Minibinder design against ribosomal protein bL17

Target, large ribosomal subunit protein bL17: MPGTRKLGRDTAHRTAMLRGMVTFLLENGKIETTVTRAKEVRSLTEKLITLAQENNLHNQRMALSFITKEDVTHKLFSEIAPKYADRKGGYTRITKIGPRRGDAAEMAIIELI

Starting binder, 72 residues: DESEEELERYKENAAELLFLVLKIIHEELREEGYSEEEIEEYKKEFAKDKLKEMGMEEYYDEIEEMVEELAQ

The predicted pose of the binder on its target:
């Protein structure tokens, strides 16, 4: 079993991938991934959009701890969150697109509404 | 000038974000065969580092309790 030092490196890589997918979704409006990953990305992304409804320094700092690109964080507060000001949740949609070849993982598209 | 209500909301937001990420971390590390002790040690370090990034490290104990409540 790997030691704690190796565990930290492996987990850092995986959390970076999750953060990257959340950042990509906010930047591009949609991303294709597995259904399991899409649900994880949805939960984080929707929480960030709700948090960004209050545009203050504290919330910007909190968003920056998860979003990997500073310009995407600015976009979240200035462009994305305002679009949903009269909505309470439900900012994304997951569309299942069937299994992929190889491992037959169930695939989905998650997109901003 | 933060009110008690604003600070509580910030703690709740931090706890919810941490809960979501920590749940994902726990499931993935368990699938890779790490022991529960190894996973919990990593999660504590991750949470402390993340709360420092958020500017919320002084509320670690309160936020950890909130995360535990969300997990129930």
């Amino acid at each position: 079993m790997p030691g704690t030092r190796k565990l930290g490196r492996d987990t850092a890589h995986r959390t970076a991938m999750l953060r990257g997918m959340v950042t990509f979704l906010l930047e591009n409006g949609k991303i294709e991934t597995t259904v399991t990953r899409a649900k994880e990305v949805r939960s984080l992304t929707e929480k960030l959009i709700t948090l960004a409804q209050e545009n203050n320094l504290h919330n910007q700092r909190m968003a920056l701890s998860f979003i990997t690109k500073e310009d995407v964080t600015h976009k979240l507060f200035s462009e994305i969150a305002p679009k949903y000001a009269d909505r309470k949740g439900g900012y994304t949609r997951i569309t299942k697109i069937g299994p992929r070849r190889g491992d037959a993982a169930e695939m989905a598209i998650i997109e901003l509404i | 000038d933060e009110s008690e209500e604003e600070l509580e909301r910030y703690k709740e937001n931090a706890a919810e974000l941490l809960f979501l990420v920590l749940k994902i971390i726990h499931e993935e590390l368990r699938e890779e065969g790490y022991s529960e002790e190894e996973i919990e040690e990593y999660k504590k370090e991750f949470a402390k580092d993340k709360l420092k990034e958020m500017g919320m490290e002084e509320y670690y104990d309160e936020i950890e309790e909130m995360v535990e409540e969300l997990a129930q």

The site was largely helical, with a hydrophobic patch formed by target Leu44, Leu48, Met62 and Phe66 and a more polar stretch from target Leu7 to Arg14. The binder lay across both with two helices. All structures and changes in binding described here were computed, not measured.

Trial 1. Mutating Glu38 to Phe was predicted to leave the running best the far better binder. Glu38, in the binder's second helix, had only grazed target Leu7. The variant could not be placed reliably on the target, so no contacts explained the loss.

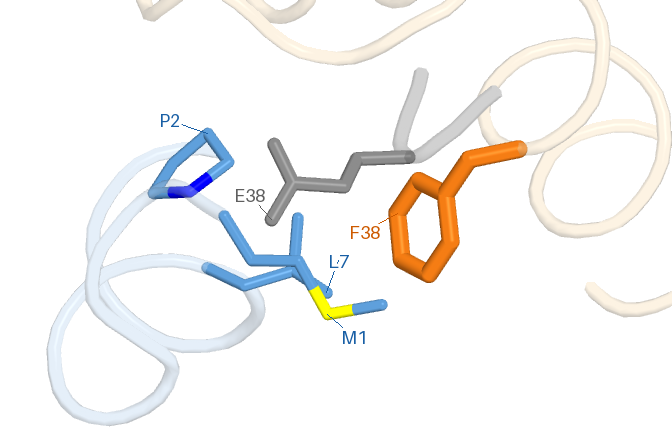
Glu38 to Phe near target Met1, Pro2 and Leu7, with the old side chain gray, the new one orange and target residues blue. These views use one predicted model apiece and draw its polar contacts as dashes; the description keeps to bonds found in a majority of the models.

Trial 2. With Arg9 to Trp, the modelled complex was much less tight than the running best. This first-helix position traded a salt bridge with target Glu54 for packing against target Glu54 and Asn59. Hydrogen bonds from binder Asn13 to target Lys47 and from the binder's Glu53 backbone to target Arg61 also disappeared, suggesting that the bulky ring disturbed the wider fit.

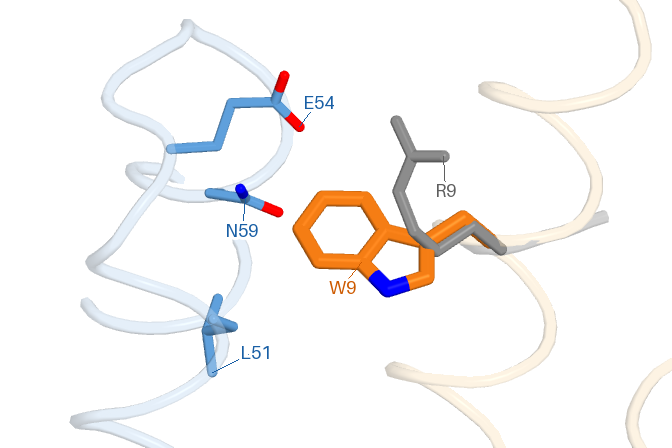
Arg9 to Trp with target Leu51, Glu54 and Asn59.

Trial 3. Leu17 to His together with Lys52 to Glu gave a large predicted loss in binding. Binder Leu17 had nestled among target Lys47, Leu48, Met62 and Phe66, while binder Lys52 had bonded to target Arg61 through its backbone. No dependable binding arrangement emerged. A polar histidine in the hydrophobic patch was a plausible cause, but neither mutation was tried alone.

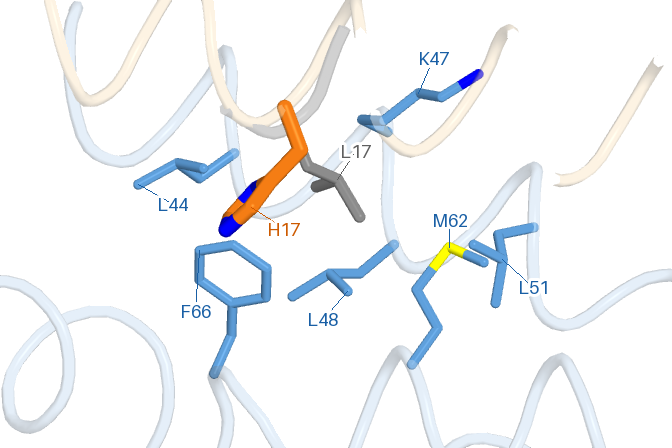
Leu17 to His, overlaid on the earlier design's pose, with target Leu44, Lys47, Leu48, Met62 and Phe66.

Trial 4. Predicted binding after Tyr42 to Gln was stronger. The tyrosine, in the second helix, had rested against target Leu7, Gly8 and Thr11. Glutamine lay along target Arg5, Lys6 and Leu7 and hydrogen-bonded to the target's Gly8 backbone, where a slim, flexible amide probably fitted better than a ring. This variant became the running best.

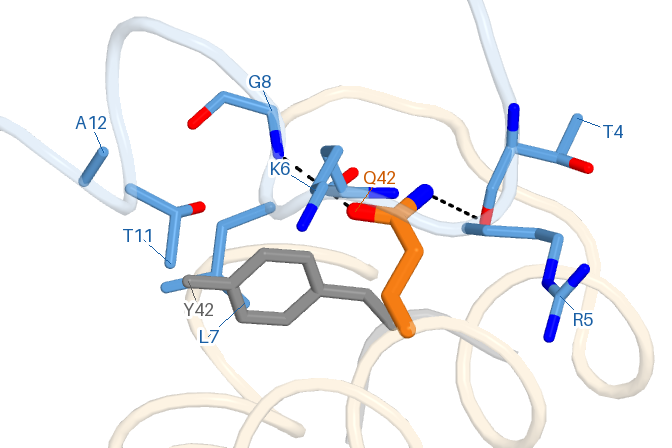
Tyr42 to Gln with target Arg5, Lys6, Leu7, Gly8 and Thr11.

Trial 5. Mutating Met54 to Val was predicted to leave the running best the better binder. Methionine, in the second helix, had reached both target Met62 and Phe66, whereas valine reached only Met62. The shorter side chain probably left the hydrophobic patch less well covered.

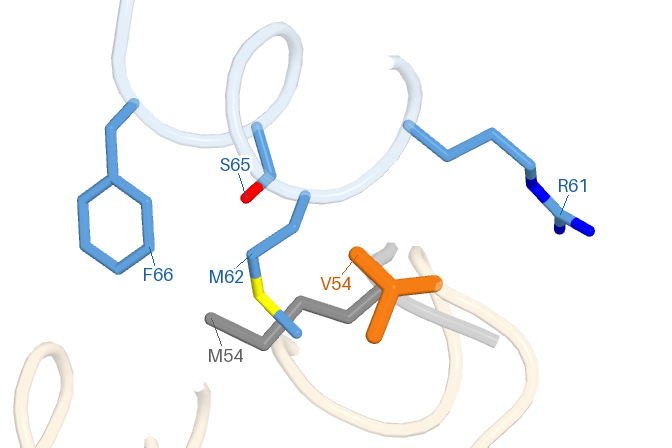
Met54 to Val with target Arg61, Met62, Ser65 and Phe66.

Trial 6. With Leu20 to Glu, the modelled complex was about as tight as the running best. The first-helix leucine had touched target Ser43, Leu44 and Lys47, and glutamate retained only Lys47. An acid beside that lysine may have offset the lost packing, although no salt bridge appeared. Leu20 was kept.

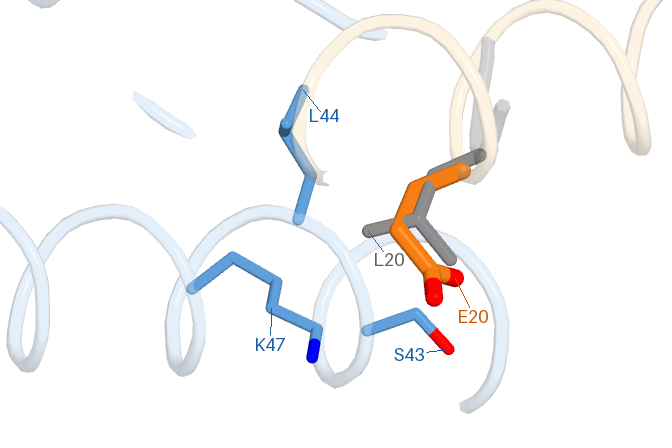
Leu20 to Glu with target Ser43, Leu44 and Lys47.

Trial 7. Tyr10 to Arg together with Glu28 to Asp, both in the first helix, gave a predicted gain in binding. Binder Arg10 leaned on target His58 as the tyrosine had. Binder Asp28 still touched target Thr11 and Arg14, but now formed a salt bridge with Arg14 and avoided the like charge of target Glu40. Better charge pairing may have helped, though the two mutations could not be credited separately. Both were carried forward.

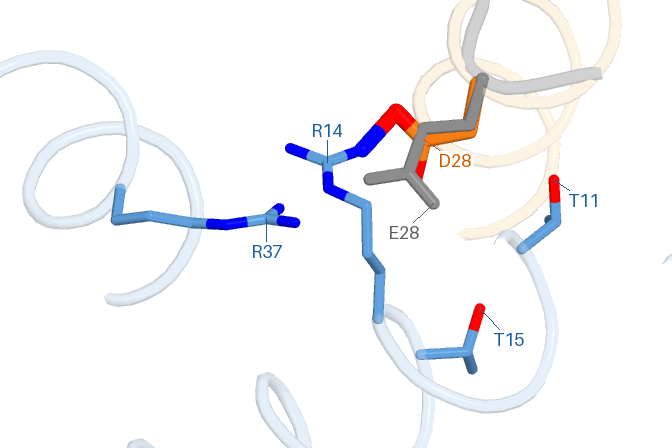
Glu28 to Asp with target Thr11, Arg14, Thr15 and Arg37.

Trial 8. Predicted binding after Ile24 to Val and Lys50 to Arg was about the same. Binder Val24 preserved isoleucine's contacts with target Leu18 and Glu40. Binder Arg50 kept a hydrogen bond to the target's Ser65 backbone and stayed near the like-charged target Arg19, but no longer packed against target Ser65 and Phe66. These conservative mutations were not adopted.

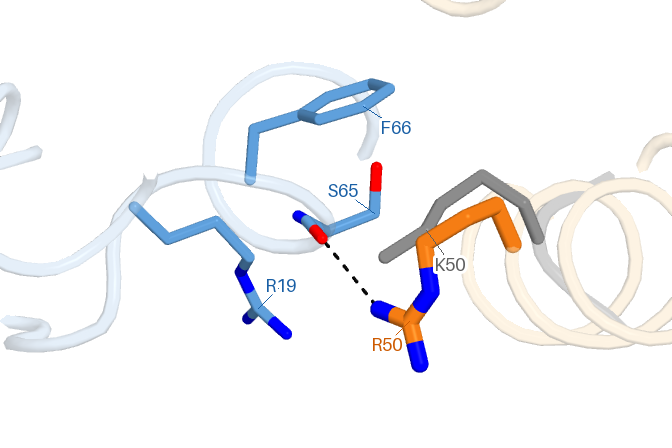
Lys50 to Arg with target Arg19, Ser65 and Phe66.

Trial 9. Combining Lys50 to Arg with Met54 to Val was predicted to leave the running best far ahead as a binder. Both positions lost touch with target Phe66, as did binder Leu17, and position 50 also lost its hydrogen bond to target Ser65. Trial 5 made valine the likelier culprit, perhaps compounded here by a broader retreat from the phenylalanine.

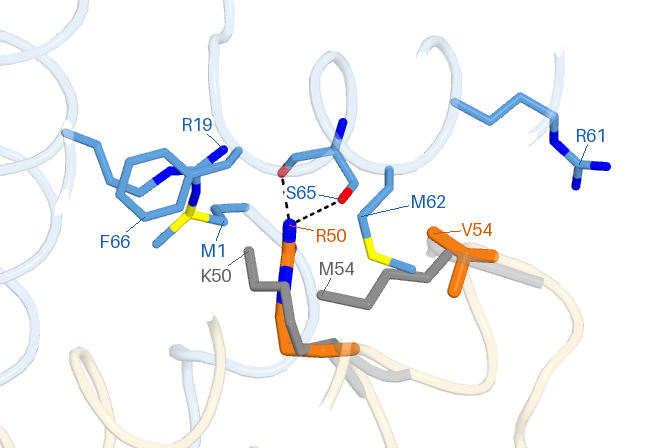
Lys50 to Arg and Met54 to Val with target Arg19, Met62, Ser65 and Phe66.

Trial 10. With Lys50 to Arg alone, the modelled complex was about as tight as the running best. Arginine again gave up packing on target Ser65 and Phe66 while keeping the backbone hydrogen bond. That packing seemed dispensable by itself, which pointed further to valine in trial 9. The running best was unchanged.

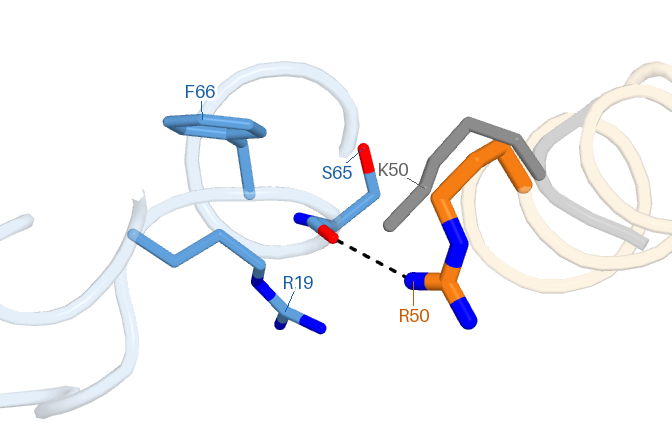
Lys50 to Arg with target Arg19, Ser65 and Phe66.

Trial 11. Ala14 to Met together with Glu53 to Lys gave a predicted loss in binding. Binder Met14 added target Phe66 to alanine's contact with target Met62, but binder Lys53 lost the backbone hydrogen bond to target Arg61. Crowding at the patch or a positive charge near that arginine could each have been responsible.

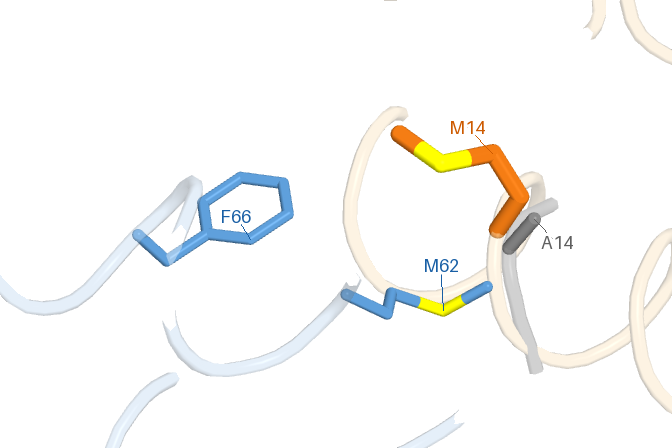
Ala14 to Met with target Met62 and Phe66.

Trial 12. Predicted binding after Glu32 to Asn and Lys50 to Gln was about the same. Binder Glu32 had hydrogen-bonded along target Arg9 to Thr11, despite the like charge of target Asp10, whereas asparagine made no lasting contact. Binder Gln50 replaced a repulsion from target Arg19 with a hydrogen bond and also bonded to target Ser65. Gains and losses may have cancelled, and neither mutation was kept.

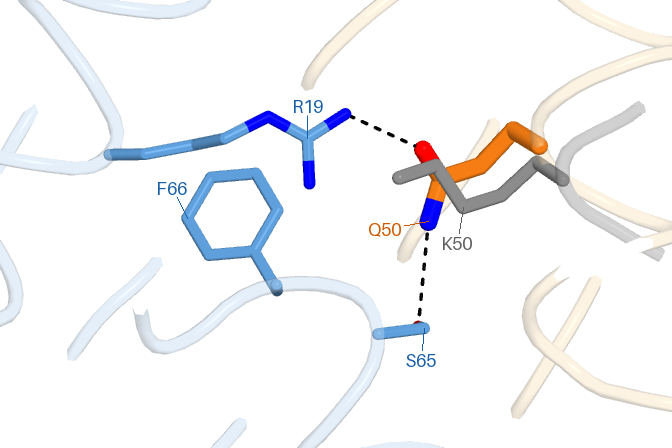
Lys50 to Gln with target Arg19, Ser65 and Phe66.

Trial 13. With Ile24 to Val, Glu32 to Met and Lys50 to Arg, the running best was predicted to be outperformed as a binder. Val24 and Arg50 behaved as in trial 8, where they had been neutral, so Met32 made the difference in this combination. It gave up glutamate's hydrogen bonds and lay against target Asp10 and Arg14, while binder Asp28 paired with target Arg37. Removing a repulsive charge while still covering the surface, which asparagine had not done, probably helped. All three mutations were carried forward.

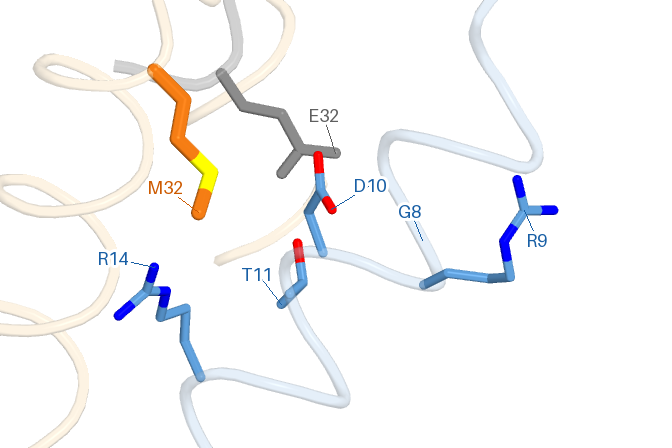
Glu32 to Met with target Gly8, Arg9, Asp10, Thr11 and Arg14.

Trial 14. With Arg10 to Tyr and Gln42 to Tyr, the modelled complex was much less tight than the running best. Binder Tyr10 touched target Asn56 as well as His58, while binder Tyr42 lost the hydrogen bond that glutamine had by then formed with target Thr11. Binder Leu17 also slipped off target Phe66. The result agreed with trial 4, although either restored tyrosine could have contributed.

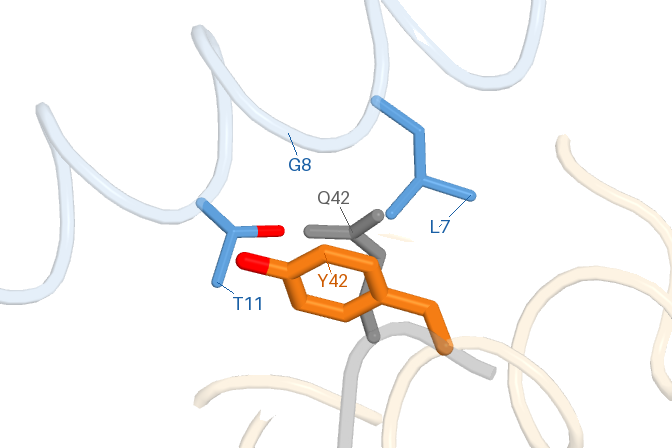
Gln42 to Tyr with target Leu7, Gly8 and Thr11.

Trial 15. Glu2 to Val together with Asp28 to Leu gave a large predicted loss in binding. Binder Glu2 had only brushed target His58, and valine made no persistent contact. Binder Leu28 still touched target Arg14 but could not keep the salt bridge to target Arg37. Losing an acid between these arginines was the likelier cause, though it was not isolated.

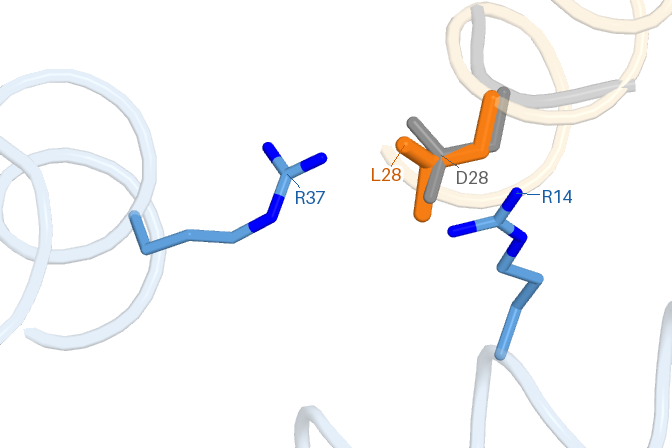
Asp28 to Leu with target Arg14 and Arg37.

Trial 16. Predicted binding after Arg9 to Asn and Glu16 to Asp was about the same. Binder Asp16 preserved the salt bridge to target Lys47, while binder Asn9 lost the one to target Glu54. That bridge therefore seemed dispensable, making tryptophan's bulk the better explanation for trial 2. Neither mutation was kept.

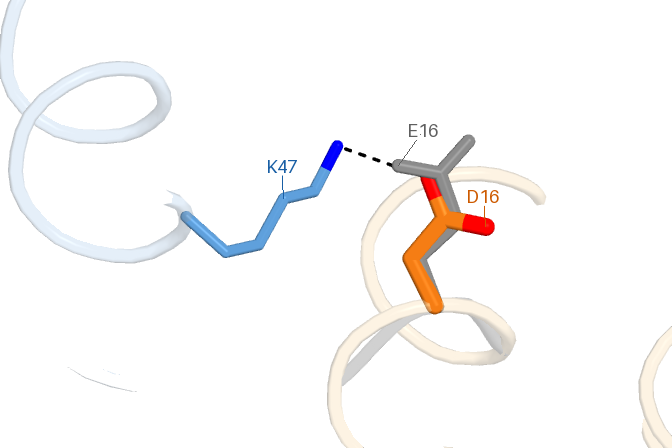
Glu16 to Asp with target Lys47.

The overall best came from trial 13 and carried Arg10, Val24, Asp28, Met32, Gln42 and Arg50. It had a confidently modelled interface and was predicted to bind far better than the starting design.

Final binder: DESEEELERRKENAAELLFLVLKVIHEDLREMGYSEEEIEEQKKEFAKDRLKEMGMEEYYDEIEEMVEELAQ

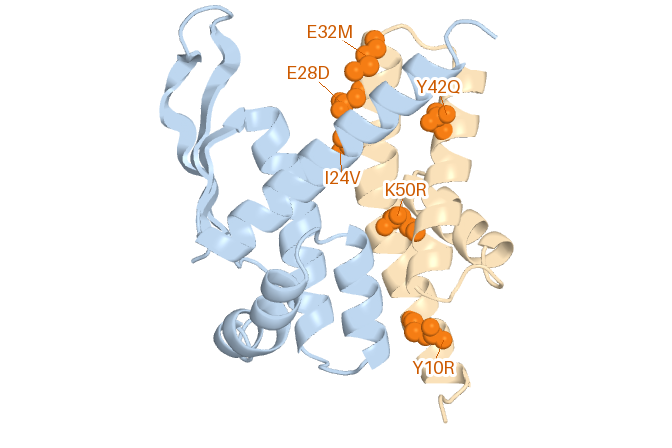
The final complex, with the target pale blue, the binder pale orange and side chains that differ from the start as orange spheres.

The predictions favored hydrophobic cover of target Leu44, Leu48, Met62 and Phe66, supplied by binder Leu17, Val21 and a long side chain at Met54. Beside this patch, binder Asn13 and an acid at position 16 held target Lys47. Along the polar stretch, they favored a slim hydrogen-bonding Gln42, an uncharged Met32 over target Asp10 and, less certainly, a short acid at position 28 near target Arg14 and Arg37. Binder positions 20, 24 and 50 tolerated the substitutions tried, provided Met54 remained.

The predictions argued against aromatic rings at binder positions 9, 38 and 42, and against shortening Met54 to valine. On the weaker evidence of paired mutations, they also disfavored a polar residue at 17, a hydrophobic one at 28, and a larger residue at 14 combined with a positive charge at 53.